The target was FAD assembly factor SdhE from Candidatus Pelagibacteraceae.

Target sequence: MNNTDFIKKLIFRSSHRGTKEMDLVLGGYFKKNYNTLSDKELVEFEKLLDFSDKILTDYFVMNKTNANVNGFEIVKKIKNYLEGQ

Starting binder sequence: DEEEEEEELDRFTFRERVFWLAWRIFQRYQKIRAKYGNEKIDELFDELESVFERMRRYGLEDDEDESDLEIVKALMRFYRLKDQIDEVVEELQ

Here is the predicted structure of the unmutated complex.
Amino acid sequence: MNNTDFIKKLIFRSSHRGTKEMDLVLGGYFKKNYNTLSDKELVEFEKLLDFSDKILTDYFVMNKTNANVNGFEIVKKIKNYLEGQ
Amino acid sequence: DEEEEEEELDRFTFRERVFWLAWRIFQRYQKIRAKYGNEKIDELFDELESVFERMRRYGLEDDEDESDLEIVKALMRFYRLKDQIDEVVEELQ
């Protein structure tokens, strides 16, 4: 899988979630910022997408703690995107 | 009970879900304000009411200036305010 196909896959996965909230948070962030991410951060984003919409919505929208989600460095960048806009 | 309501909310449109979530929380916190009214809680609640009104207009009225992303941010703020009120109330007990 070449890098372009990998990015297209991540755009699709982040933008076709089970809730509008997660499409906007994850898909919105990634479409705007993927060109700035290192290979490590791209892999982290892929792993983040493996969490359920329930877990991610609880974390990002409903302000619930989750050590597994919070441990990804890319989560800080997503939060900055949401707060900085 | 809350889990059953969450499953029901999954059937709503995004706009309906935004309003319904906000309304449930707002109604609960009106009772808290009446019971524990102090300056800190009143300030937090005034902000909560302001954010609630934004989400209500977005969710129930077709006349809106809010983008979907901005309303997600408002919903995030709403939950943060709710948690701050909970913390203050817990300290009073």

Nothing was measured in a lab: the structures were predicted, and each effect was judged by how the model scored the interface.

The first variant carried p.Tyr79Arg, replacing a tyrosine on the binder's fourth helix that lay against the target's Met62. It underperformed the starting design by a wide margin in silico. The model could not place it on the target with confidence, so there were no new contacts to read. A charged arginine was probably a poor substitute for a ring beside a nonpolar methionine.

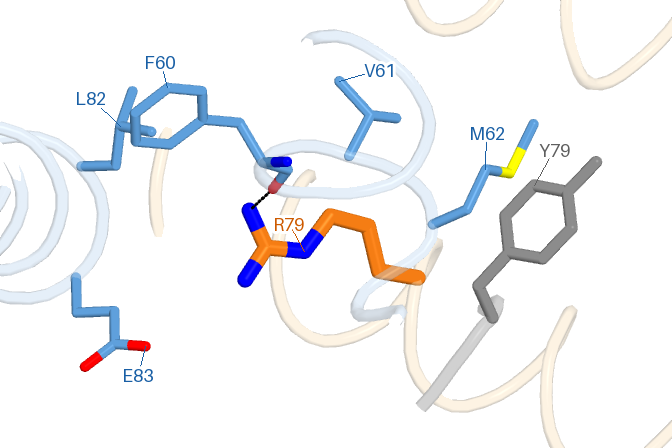
The p.Tyr79Arg site, with the old side chain in gray, the new one in orange, and target residues including Val61 and Met62 in blue. Only one of the repeated predictions is pictured each time, with dashes for its possible hydrogen bonds; the text follows the consensus of the predictions, so the two can differ.

On the second helix, p.Phe14Lys exchanged a ring that rested on the target's Lys20 and Glu21. This variant was inferior to the start by the score, and it had no reliable docked arrangement. Lysine and glutamate have hydrocarbon stems that a ring can cover, so the mutation may have lost that packing while bringing a positive charge close to the target's Lys20.

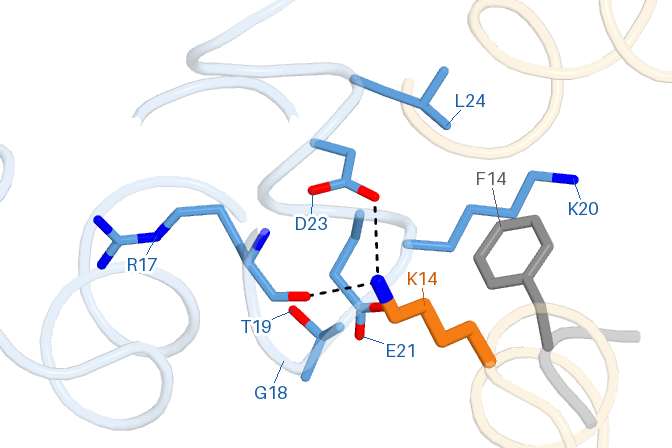
Binder mutation p.Phe14Lys beside target residues including Lys20, Glu21 and Leu24.

Three fourth-helix residues changed in p.Leu69Lys/p.Leu75Arg/p.Met76Ile. Leu69 had only grazed the target's Leu24, Tyr81 and Leu82, whereas Leu75 sat against target Val61 and Met76 against both Val61 and Leu82. The combination was predicted to be very harmful, and its placement was uncertain. Putting two charges against a hydrophobic surface was a plausible cause, though the mutations could not be judged separately.

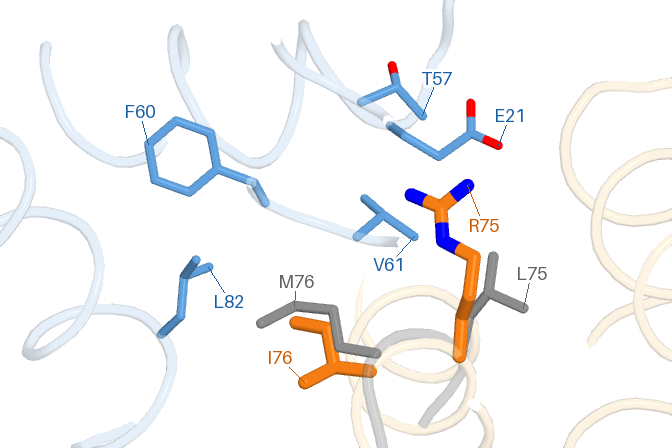
Mutations p.Met76Ile and p.Leu75Arg, overlaid on the earlier design's pose, near target Phe60, Val61 and Leu82.

In p.Asp68Asn/p.Lys73Glu/p.Leu75Ile, the binder gave up an aspartate that formed a salt bridge with target Lys20 and also touched Leu24. Its Lys73 had leaned on target Leu82, and its Leu75 on target Val61. By the score, the variant was far inferior to the start. No trustworthy complex emerged. Neutralizing the aspartate, reversing the lysine's charge or moving the leucine's branch point could each have contributed.

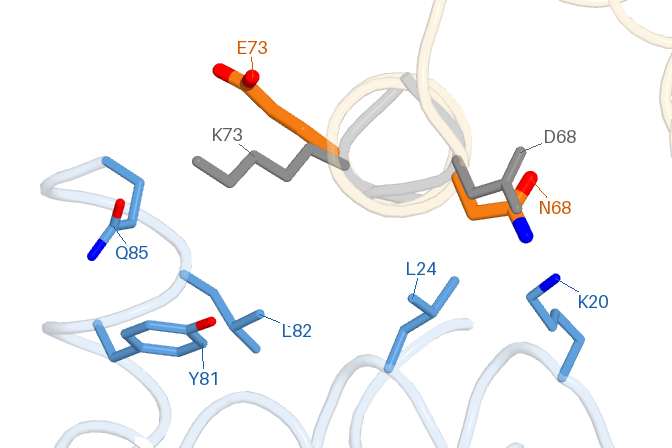
Mutations p.Lys73Glu and p.Asp68Asn on the earlier design's pose, with target Lys20, Leu24 and Leu82.

The single mutation p.Val72Trp altered a fourth-helix valine that nestled against the target's Glu21. It underperformed heavily in silico, and the model settled on no convincing binding mode. The likely trouble was that a large, rigid indole did not fit this spot in the middle of the contact face.

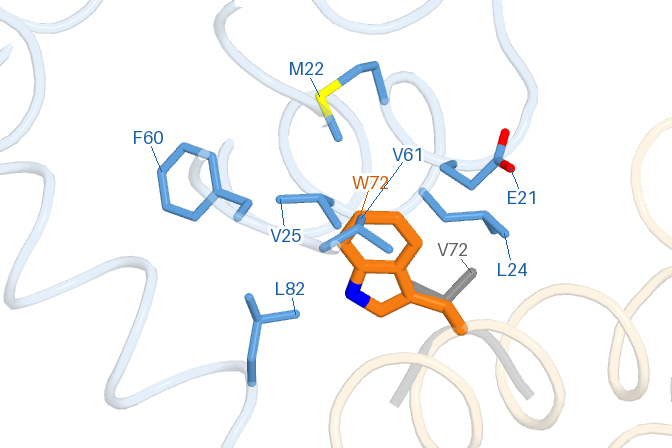
Mutation p.Val72Trp, superimposed on the earlier design's pose, among target Glu21, Leu24, Val25 and Val61.

Next came p.Asp68Gln/p.Lys73Ala/p.Tyr79Leu. The original residues had met the target at Lys20 and Leu24, at Leu82, and at Met62, respectively. The set was predicted to be harmful, and the docking was too uncertain to interpret. Glutamine cannot form the aspartate's salt bridge and alanine lacks the lysine's reach, so either loss might have mattered, as might the loss of the ring.

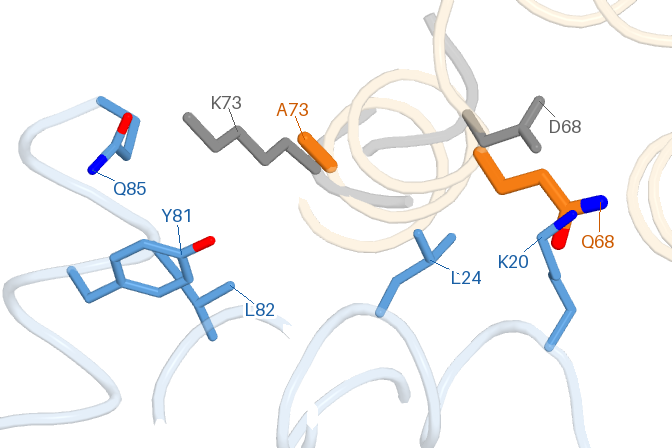
Mutations p.Lys73Ala and p.Asp68Gln, placed on the earlier design's pose, near target Lys20, Leu24 and Leu82.

The variant p.Phe14Asn/p.Asp68Gly/p.Tyr79Arg replaced the ring over target Lys20 and Glu21, the aspartate paired with that same lysine, and the tyrosine on target Met62. It was greatly inferior to the start by the score and could not be positioned reliably. Since p.Tyr79Arg had been very harmful alone, it may have been enough here, leaving the cost of the other two unknown.

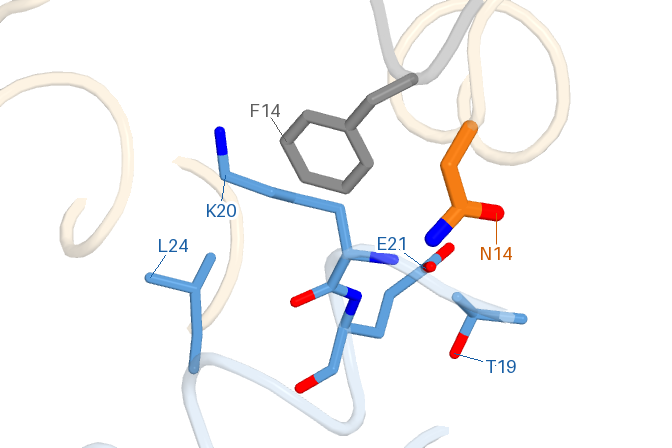
Mutation p.Phe14Asn, mapped onto the earlier design's pose, with target Lys20, Glu21 and Leu24.

With p.Arg80Tyr, the change fell on a fourth-helix arginine that only brushed the target's Asn63 and Glu83. It was predicted to be harmless but no improvement, so the start remained the running best. The tyrosine still skimmed target Asn63. Binder Phe14 and Val72 picked up packing with target Leu24, while binder Asp83 lost its hydrogen bond to Asn63. The arginine had apparently contributed little in this design.

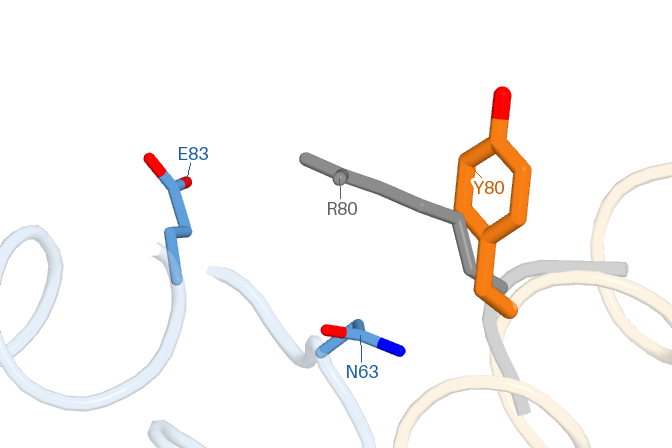
Mutation p.Arg80Tyr next to target Asn63 and Glu83.

In p.Phe14Asp/p.Lys73Gly/p.Tyr79Met, the outgoing side chains had covered target Lys20 and Glu21, Leu82, and Met62, in that order. The variant underperformed severely in silico, leaving no dependable structure of the complex. An aspartate near target Glu21 could have been repelled, and glycine tends to destabilize a helix, but neither explanation was tested alone.

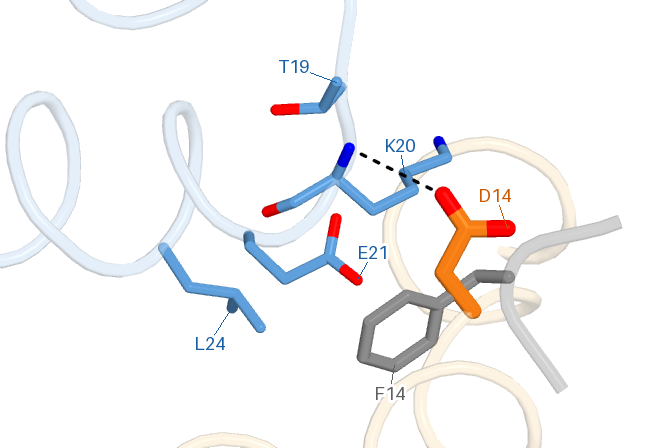
Mutation p.Phe14Asp facing target Lys20, Glu21 and Leu24.

The variant p.Met55Val/p.Arg56Lys/p.Tyr79Phe changed two third-helix residues with no consistent target contact, along with the tyrosine on target Met62. It was about level with the start by the score and was not kept. Phe79 still lay on Met62, now joined by binder Leu21, while binder Met76 lost its packing with target Val61. This suggested that the tyrosine's hydroxyl was dispensable here.

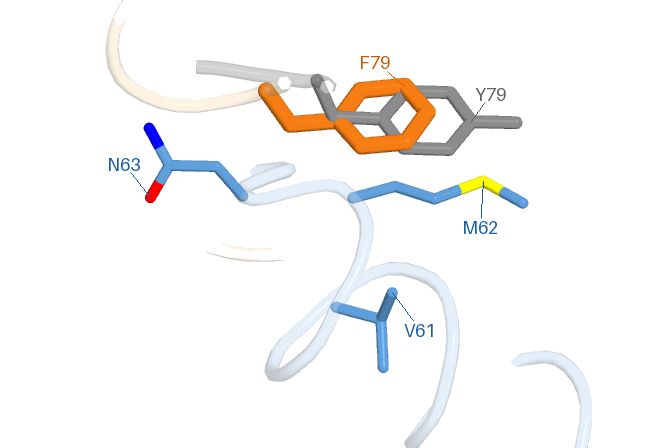
Mutation p.Tyr79Phe with target Val61, Met62 and Asn63.

Another combination, p.Val51Thr/p.Leu75Met/p.Tyr79Gly, involved a third-helix valine without a regular target partner, the leucine on target Val61 and the tyrosine on target Met62. The prediction was that it was harmful, and its position on the target was unresolved. Removing the side chain at 79 was a reasonable suspect, since glycine offers the methionine almost nothing to lean on, although the other mutations may have shared the blame.

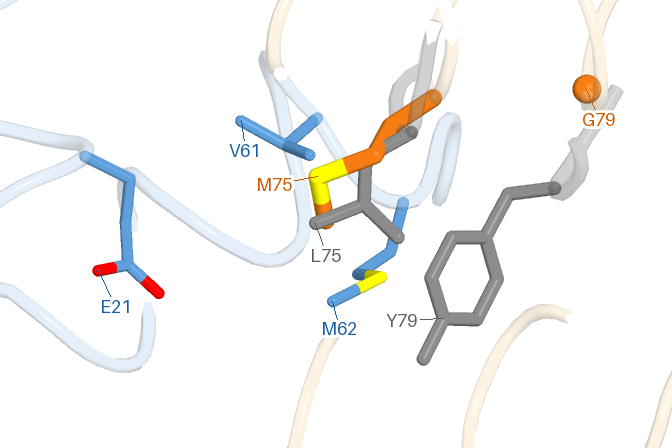
Mutations p.Leu75Met and p.Tyr79Gly near target Glu21, Val61 and Met62.

On its own, p.Met76Val shortened the fourth-helix residue that contacted the target's Val61 and Leu82. It outperformed the start by a large margin in silico and became the running best. Valine kept both contacts. Elsewhere, binder Asp65 gained a salt bridge to target Lys20, and binder Arg80 gained hydrogen bonds to target Asn63 and the backbone of Phe60. A compact hydrophobic residue may have let the helix seat better along its length. The similar isoleucine had appeared here only alongside two new charges, which could have masked any benefit.

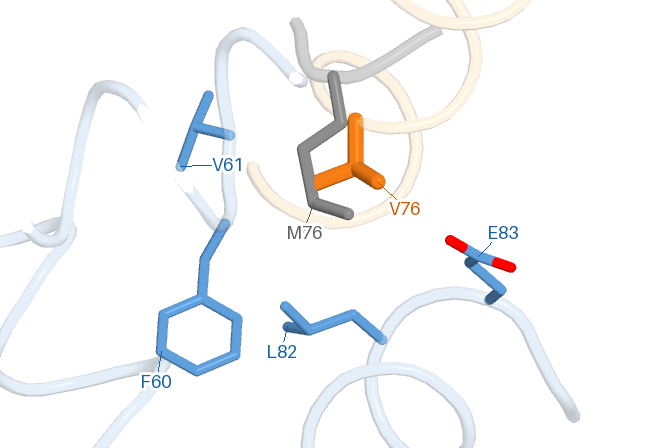
Mutation p.Met76Val among target Phe60, Val61, Leu82 and Glu83.

Built on that design, p.Asp63Leu/p.Tyr79Gly/p.Arg80Lys changed a binder loop aspartate with no lasting target contact and two interface residues. Tyr79 now covered target Val61 and Met62, while Arg80 engaged target Phe60 and Asn63 and formed a salt bridge with Glu83. The variant was far inferior to the running best by the score. Gly79 merely grazed target Asn63, Lys80 held on to Glu83 alone, and the new leucine found no partner. Binder Asp65 also lost its salt bridge. The missing ring and hydrogen bonds probably mattered, in unknown proportions.

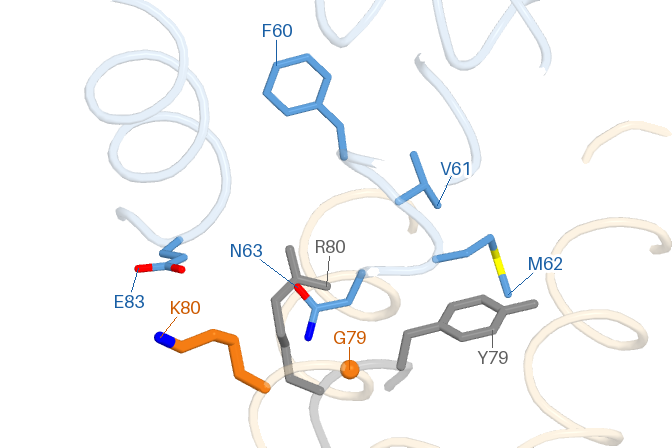
Mutations p.Arg80Lys and p.Tyr79Gly with target Phe60, Val61, Met62, Asn63 and Glu83.

In p.Arg24Lys/p.Asp46Ala/p.Val72Leu, the first two residues, on the second and third helices, had no persistent target contact, whereas Val72 touched target Glu21 and Leu24. The set was predicted to be helpful, and all three mutations joined p.Met76Val in the running best. Leu72 kept the valine's partners and also reached target Val61. Binder Phe14 gained packing on target Leu24, although binder Arg80 lost its hydrogen bonds to Phe60 and Asn63. Leucine plausibly filled a space too small for tryptophan, but its contribution was never isolated.

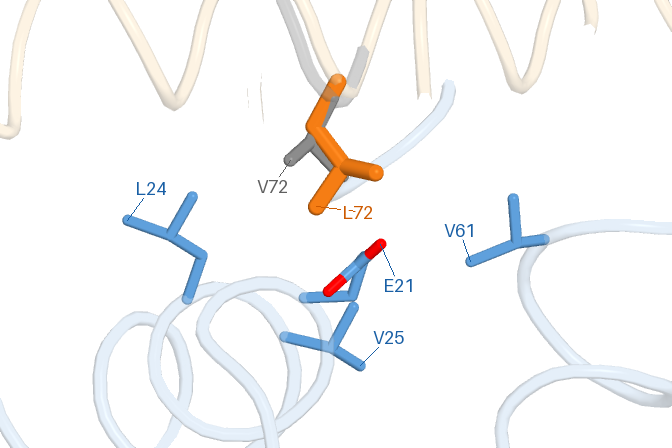
Mutation p.Val72Leu surrounded by target Glu21, Leu24, Val25 and Val61.

The variant p.Leu9Arg/p.Asp10Arg/p.Arg80Ala altered two first-helix residues that made no regular target contact, plus the arginine still resting on target Asn63. It underperformed the running best in silico. None of the new residues engaged the target steadily, so the lost packing at position 80 was the most visible explanation, though the added positive charge could also have played a part.

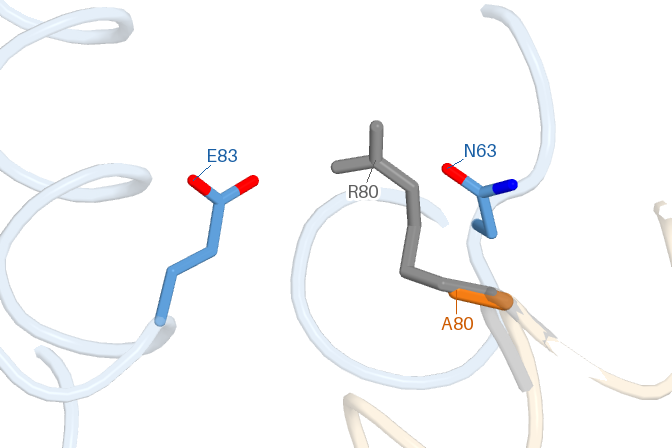
Mutation p.Arg80Ala opposite target Asn63 and Glu83.

Then p.Tyr79Ile put a branched aliphatic residue in place of the ring on target Val61 and Met62. The score was essentially unchanged, and the tyrosine stayed in the running best. Ile79 retained only Met62, but binder Leu21 also came against that methionine, and binder Arg80 regained a hydrogen bond to target Asn63. In this background, a substantial nonpolar side chain seemed sufficient without being aromatic.

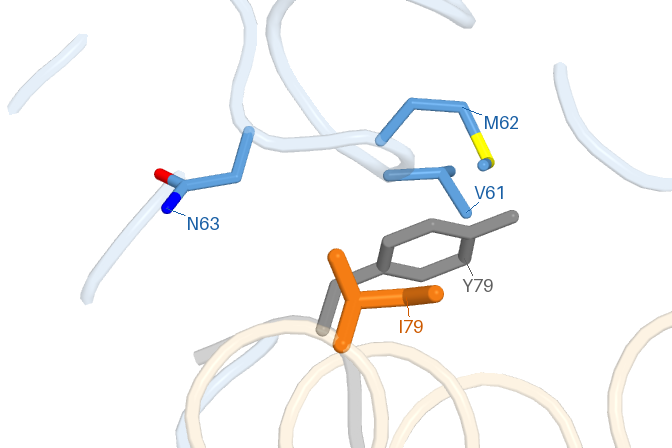
Mutation p.Tyr79Ile beside target Val61, Met62 and Asn63.

With p.Ala22Gly/p.Ile32Val/p.Tyr79Phe, two second-helix residues lacking stable target contacts changed together with the tyrosine on target Val61 and Met62. The result was inferior to the running best by the score. Phe79 preserved both interactions, so the contacts did not explain the drop. Because phenylalanine had been tolerated earlier, a less stable second helix was one possibility.

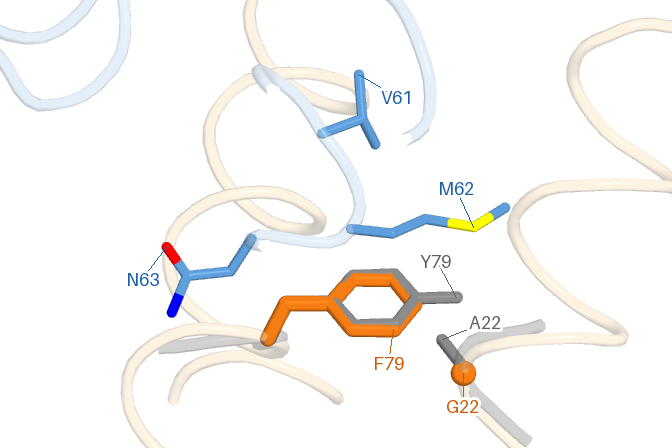
Mutations p.Tyr79Phe and p.Ala22Gly, shown with target Val61, Met62 and Asn63.

Taken singly, p.Asp10Arg reversed the charge of a first-helix residue that had no steady partner on the target. It was predicted to be harmless, with no real gain, and was not retained. Arg10 stayed out of the interface, while binder Arg80 recovered its hydrogen bonds to target Asn63 and the Phe60 backbone. This mutation alone was therefore unlikely to explain the earlier decline of the variant containing p.Arg80Ala.

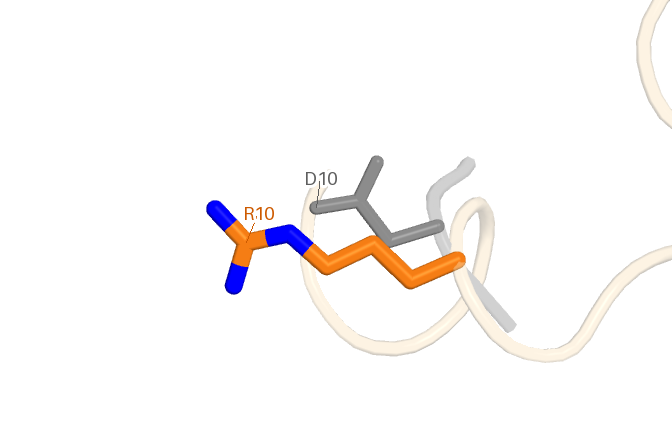
Mutation p.Asp10Arg, with no target residue near enough to be drawn.

The variant p.Leu9Arg/p.Arg11Ser/p.Phe12Arg changed the first helix and the adjoining loop, where none of the three residues consistently met the target. It performed on a par with the running best in silico and was not adopted. The replacements likewise found no partners, though binder Arg80 bonded to the backbone of target Phe60. With arginine now tolerated at positions 9 and 10 in separate variants, p.Arg80Ala became the likelier cause of that earlier loss.

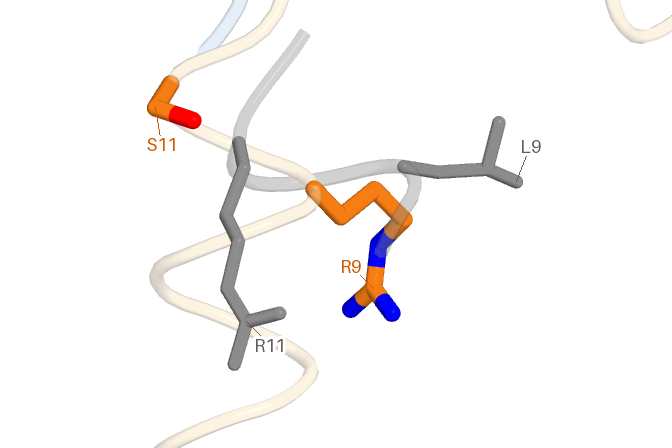
Mutations p.Leu9Arg and p.Arg11Ser, with no target residue within drawing distance.

The best design overall carried p.Arg24Lys/p.Asp46Ala/p.Val72Leu/p.Met76Val. It was far superior to the start by the score, and its interface was predicted with confidence.

Final binder sequence: DEEEEEEELDRFTFRERVFWLAWKIFQRYQKIRAKYGNEKIDELFAELESVFERMRRYGLEDDEDESDLEILKALVRFYRLKDQIDEVVEELQ

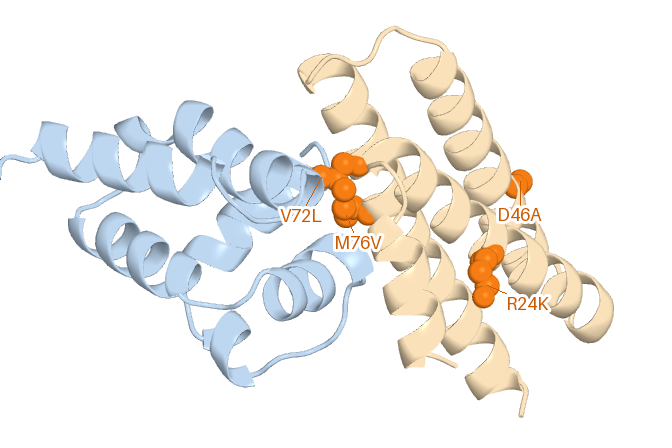
The whole final complex, with the target in pale blue, the binder in pale orange, and side chains that differ from the start as orange spheres.

The predictions favored a binder whose fourth helix laid well-sized nonpolar side chains across the target's Leu24, Val61, Met62, Tyr81 and Leu82. Valine at binder position 76 was the only improvement traced to a single mutation. Leucine at 72 belonged to a helpful combination, and Leu69, Leu75 and Lys73 added to the packing. Position 79 seemed to need hydrophobic bulk, with tyrosine, phenylalanine and isoleucine each serving in at least one background. From the second helix, Phe14 covered the target's Lys20, Glu21 and Leu24, and every variant that made it polar or charged underperformed.

Around that core, the favored design matched the target's charges: binder Asp65 and Asp68 paired with target Lys20, binder Arg17 with target Glu21, and binder Glu6 with target Lys54, although none of these pairs was tested alone. Binder Arg80 and Asp83 met target Asn63, and the arginine looked worth keeping once Val76 was present, even though its hydrogen bonds came and went without tracking the score. The predictions argued against lysine at 14, arginine at 79 and tryptophan at 72. Less directly, they disfavored glycine in the contact helix, new charges on its hydrophobic face and the loss of Asp68.